User: The target is 2-amino-4-hydroxy-6-hydroxymethyldihydropteridine pyrophosphokinase from Elusimicrobiota.

Target sequence: MINKMKHKIFLGLGSNIGDRAENIISALSILQSSGFVNIQKISSFYETSAVGPKQRKFYNVVVQAQTNLTPQNLLTLVKQTEVILGRKPSGKWLPRVIDIDILFYGRSVINSQLSILNSQLPLIVPHKEIEHRLFVLIPLAEIAPNFVHPVLNRKINNILKINSLTLLNQKVRITA

Starting minibinder sequence: MSEESRERFKEWAREFDKKENATSLDLFVSLKKSFPGDWGEALEFYELYEEFRKNPDLKKRLLQ

All structures and binding outcomes here are computed, and none has been checked by experiment.

The first round changes the binder's S to D at position 24 and L to A at position 25. What happens?

Model: Predicted binding is greatly reduced, and the binder cannot be placed reliably. In the starting design, S24 on helix 2 hydrogen-bonds to target D19 and rests against A21 and E22, while binder L25 meets target A21, F45 and A176. Aspartate probably repels the two acidic residues, and alanine offers less hydrophobic surface. Either could explain the loss.

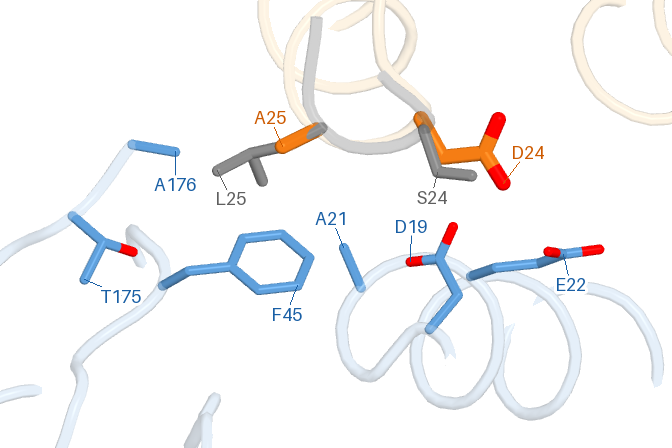
S to D at 24 and L to A at 25 near target D19, A21, E22 and F45, with old side chains gray, new ones orange and target residues blue. The close-ups each come from a single predicted structure, whose polar contacts are dashed; the description keeps to bonds found in a majority of the models.

User: What about S to T at position 2 and Y to F at position 46?

Model: Predicted binding is essentially unchanged, so the starting design stays. Binder position 2 makes no consistent contact either way. On helix 3, Y46 lies against target I25, and phenylalanine keeps that contact while adding E22. Binder E47 also reaches target S26. The tyrosine hydroxyl appears dispensable.

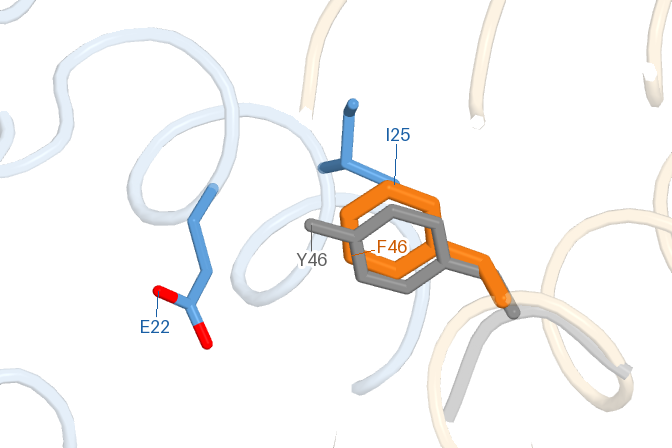
Y to F at 46, with target E22 and I25.

User: And F to Y at position 28 with Y to L at position 46?

Model: This variant underperforms badly in silico, with no dependable binding arrangement. Binder F28 ordinarily sits against target I25, I42 and F45, a hydrophobic patch where an added hydroxyl may be costly to bury. Leucine at 46 also gives up the flat ring that covers target I25. Their effects cannot be separated.

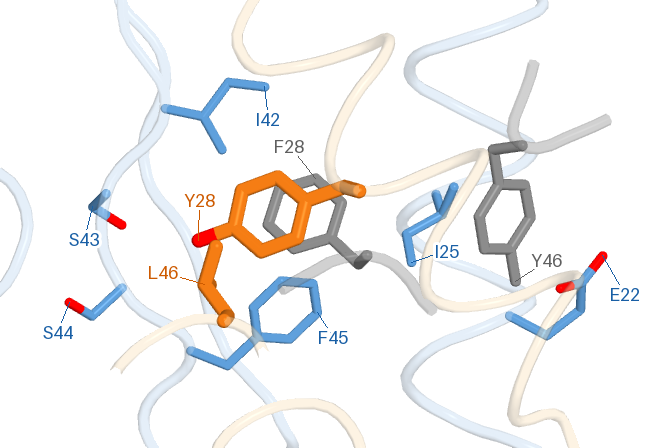
F to Y at 28 and Y to L at 46, with target residues including I25, I42 and F45.

User: Next is G to A at position 40 and L to Q at position 43.

Model: The pair is expected to hurt severely, and the binder docks differently. Binder L43 originally nestles against target L28, S29 and Q32, whereas glutamine hydrogen-bonds to the backbone of target I42. Position 40 loses its faint contact with target Q32. Removing a hydrophobic anchor at 43 plausibly unseats helix 3.

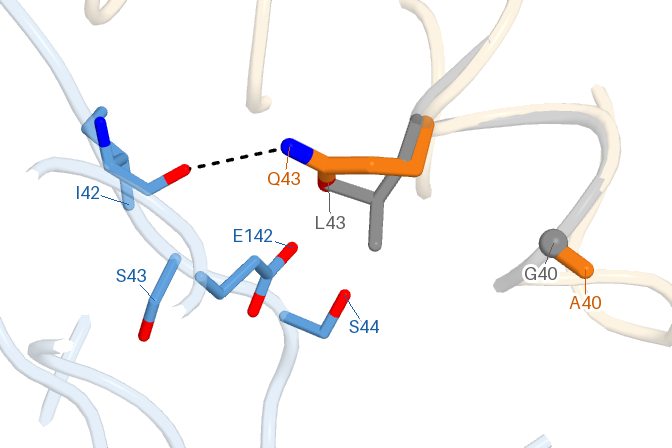
L to Q at 43 and G to A at 40, with the old binder laid onto the new pose near target I42, S43, S44 and E142.

User: How about V to H at position 29, S to E at 34, Y to F at 46 and L to F at 58?

Model: This combination outperforms the starting design in silico and becomes the best design so far, carrying all four changes forward. Where binder V29 only grazes target A176, histidine hydrogen-bonds to its backbone. F46 keeps target I25 and adds S26, while binder positions 34 and 58 stay off the interface. Binder R53 and K54 gain salt bridges to target E22, though L25 loses target A176. The new polar contacts may account for the gain, but no single change can claim it.

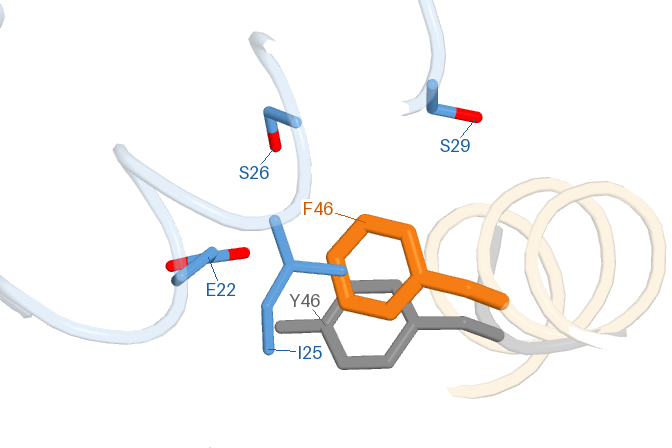
Y to F at 46, with target E22, I25, S26 and S29.

User: From there, what about H to I at position 29, W to Y at 39, F to Q at 46 and E to H at 50?

Model: Predicted binding is sharply reduced, and the binder's placement becomes uncertain. Isoleucine cannot make H29's side-chain hydrogen bond, tyrosine is smaller than the tryptophan lying on target I39 and I42, and glutamine puts a polar group by target I25. Replacing binder E50 removes a negative charge near target E22, but any benefit is hidden.

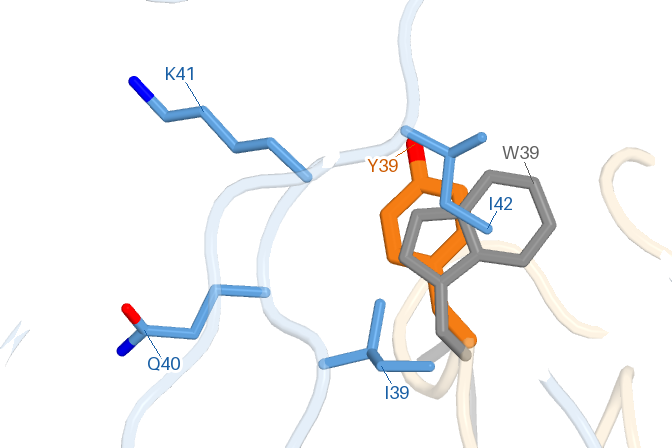
W to Y at 39, with the variant laid onto the earlier pose beside target I39, Q40, K41 and I42.

User: What do H to N at position 29 and E to H at position 47 do?

Model: They are expected to hurt. In the best design so far, H29 hydrogen-bonds to target A176 and E47 to target S29. Both replacements merely brush those partners, and binder R53 loses its salt bridge to target E22. Being polar seems insufficient here, with reach and geometry also mattering.

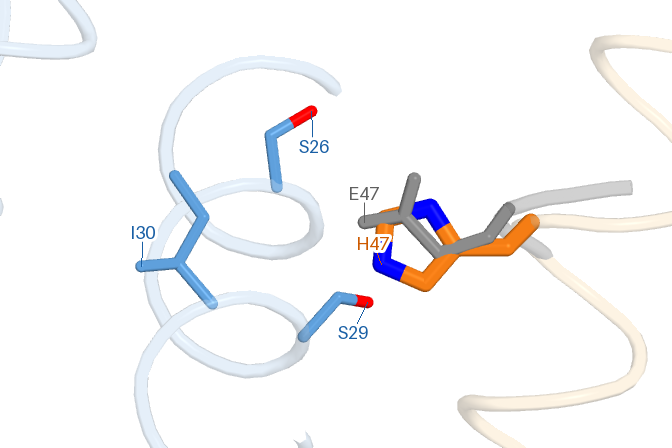
E to H at 47, with target S26, S29 and I30.

User: And G to A at position 40 with E to R at position 50?

Model: Predicted binding is improved, and both changes join the best design so far. Binder E50 sits close to the like charge of target E22. Arginine turns that into a salt bridge and also hydrogen-bonds to target S26, while the bridges from binder R53 and K54 disappear. Alanine's methyl group settles against target Q32, which glycine hardly reaches. The charge reversal is a plausible main cause, though it is not isolated. Alanine's success in this setting also points to glutamine at 43 as the problem in round four.

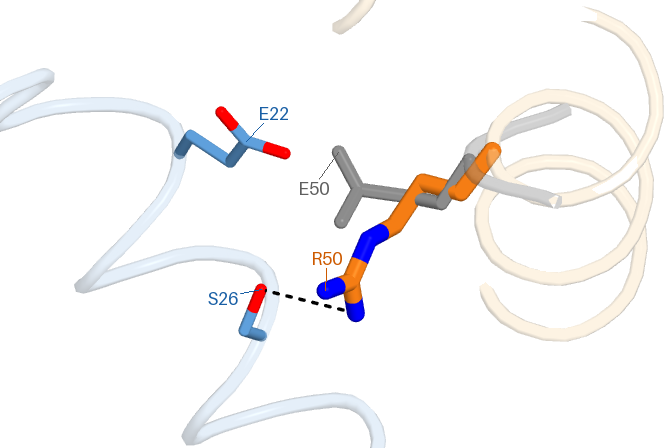
E to R at 50, with target E22 and S26.

User: Now F to Y at position 46 and E to Y at position 47?

Model: The result underperforms the best design so far in silico. Binder F46 spans target E22, I25 and S26, but tyrosine retains only I25. Y47 loses the hydrogen bond to target S29, and binder R50 loses its bond to target S26. Since the two rings at 46 look interchangeable in round two, position 47 is the likelier cause.

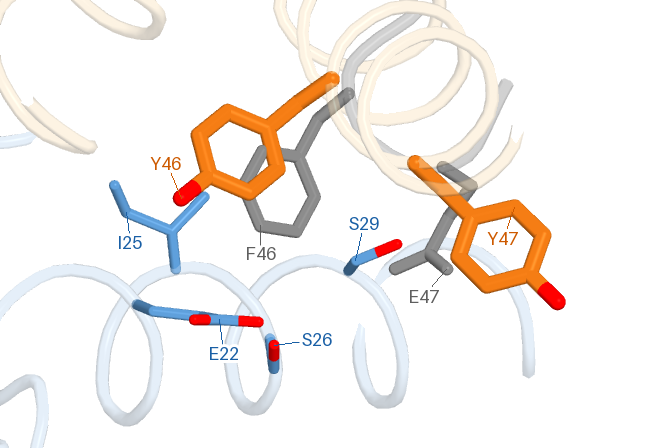
F to Y at 46 and E to Y at 47, with target E22, I25, S26 and S29.

User: What about E to P at position 20 and N to G at position 21?

Model: Predicted binding stays about level, and the changes are not kept. Both positions lie in a binder loop with no lasting target contact before or after, which probably explains the tolerance.

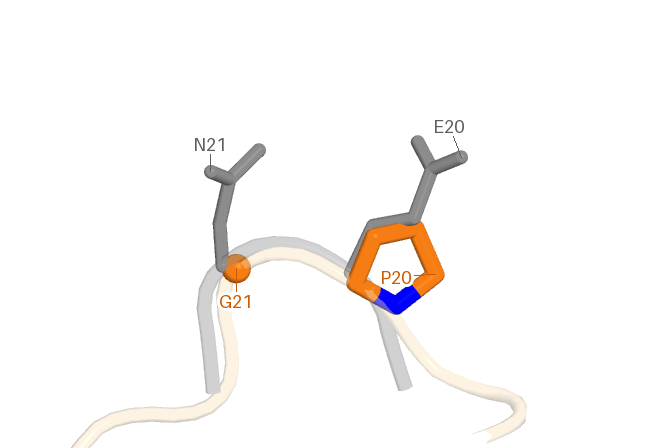
E to P at 20 and N to G at 21, with no target residue near enough to draw.

User: Suppose L goes to R at position 25, F to W at 28, A to V at 40 and F to Y at 46.

Model: That set is expected to hurt greatly. Binder L25, by now against target A21, F45 and Y59, becomes an arginine that leaves the first two, hydrogen-bonds to Y59 and reaches T175 and A176. W28 and V40 keep their predecessors' partners, and Y46 drops target S26 but hydrogen-bonds to E22. Binder W39 shifts from target I39 toward Q40 and K41, H29 loses its hydrogen bond, and S24 leaves target A21. The new polar contacts apparently cannot repay the disturbed hydrophobic fit.

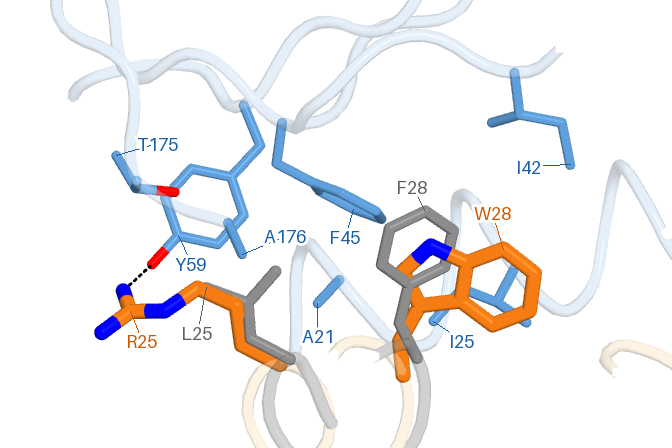
L to R at 25 and F to W at 28, with target residues including A21, I25, I42, F45 and Y59.

User: How do H to F at position 29 and L to S at position 43 fare?

Model: They underperform by a wide margin in silico. Phenylalanine touches target A176 but cannot hydrogen-bond to it. Small, polar serine loses target L28 and scarcely reaches S29 and Q32, probably leaving a gap. Binder R50's bond to target S26 also goes, and new contacts from binder K32, W39 and F46 do not appear to compensate.

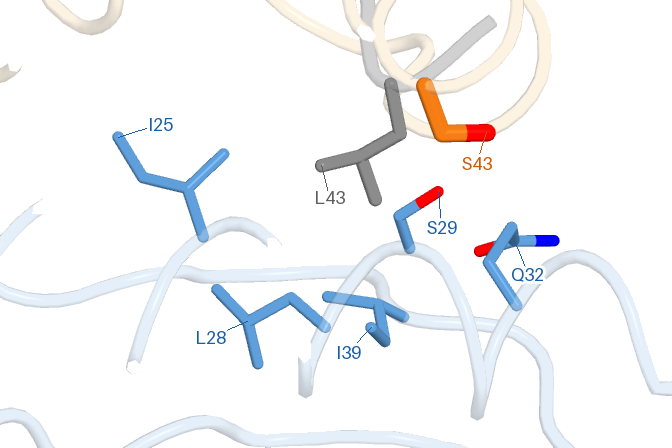
L to S at 43, with target I25, L28, S29, Q32 and I39.

User: And L to R at position 25 with E to T at position 47?

Model: Predicted binding is reduced. Arginine again abandons target A21 and F45, this time lying along Y59 and hydrogen-bonding to T175. Threonine, shorter than glutamate, loses the hydrogen bond to target S29. Both losses could contribute.

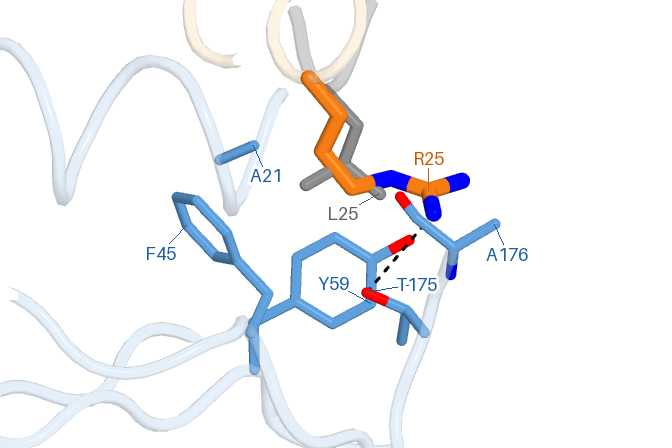
L to R at 25, with target A21, F45, Y59, T175 and A176.

User: What follows from L to D at position 43 and R to P at position 50?

Model: Predicted binding is heavily reduced, and the binder shifts. Aspartate hydrogen-bonds to target Q32 but gives up leucine's hydrophobic contact with L28. Proline touches target S29, loses arginine's links to E22 and S26, and may distort helix 3. Binder F46 slides from target I25 toward L28 and S29, while A40 and E47 lose their hold on target Q32 and S29 respectively.

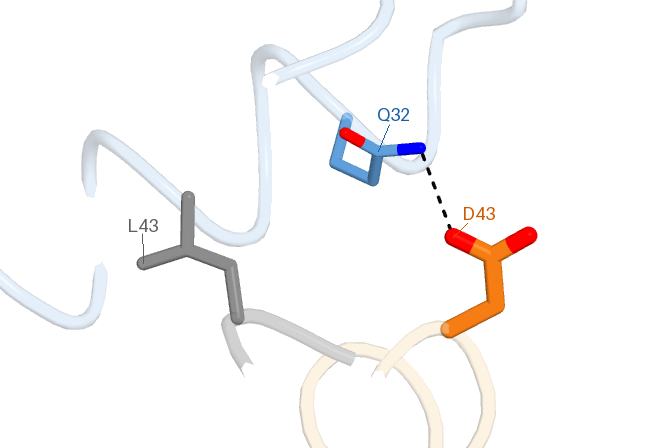
L to D at 43 near target Q32, with the old binder laid onto the new pose.

User: What about S to T at position 24, L to H at 25, H to F at 29 and E to K at 47?

Model: Together they are expected to hurt a great deal. Threonine preserves serine's contacts, including the bond to target D19, so it is the least suspect. H25 keeps only target Y59, F29 forfeits the hydrogen bond to target A176, and K47 leaves target S29 for a glancing contact with S33.

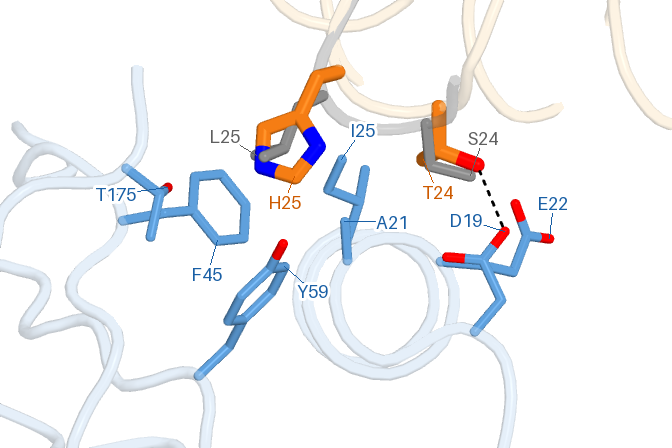
L to H at 25 and S to T at 24, with target residues including D19, A21, F45 and Y59.

User: And F to H at position 28 with F to I at position 46?

Model: The variant underperforms drastically in silico, with no trustworthy pose. Histidine brings polarity to the patch of target I25, I42 and F45, while branched isoleucine replaces the ring across target E22, I25 and S26. As in round three, changing both residues that flank target I25 may undo the core.

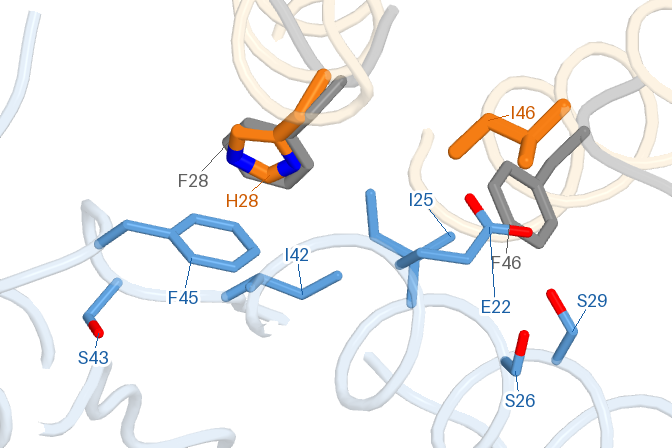
F to H at 28 and F to I at 46, with target residues including E22, I25, S26, I42 and F45.

User: Which design is best overall, and what does this target want?

Model: The design from round eight, which far outperforms the start in silico and has a confidently predicted interface. It carries H29, E34, A40, F46, R50 and F58.

Final sequence: MSEESRERFKEWAREFDKKENATSLDLFHSLKKEFPGDWAEALEFFELYREFRKNPDFKKRLLQ

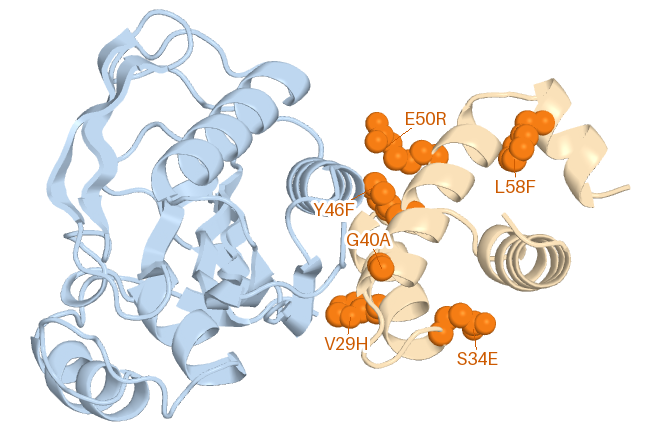
The final complex, with the target pale blue, the binder pale orange and side chains that differ from the start as orange spheres.

The predictions favor a hydrophobic core from binder helices 2 and 3: leucine at 25 against target A21, F45 and Y59; phenylalanine at 28 against I25, I42 and F45; tryptophan at 39 against I39 and I42; leucine at 43 against L28; and an aromatic ring at 46 over I25. Alanine at 40 fits beside target Q32.

Around that core, they favor well-placed polar groups: a small hydroxyl side chain at 24 for target D19, histidine at 29 for the A176 backbone, glutamate at 47 for S29, and arginine at 50 for E22 and S26.

They disfavor acidic residues near target D19 and E22, small or polar replacements in the core, and trading hydrophobic contact for a new hydrogen bond. Because every round combines changes, each single-position preference remains an inference.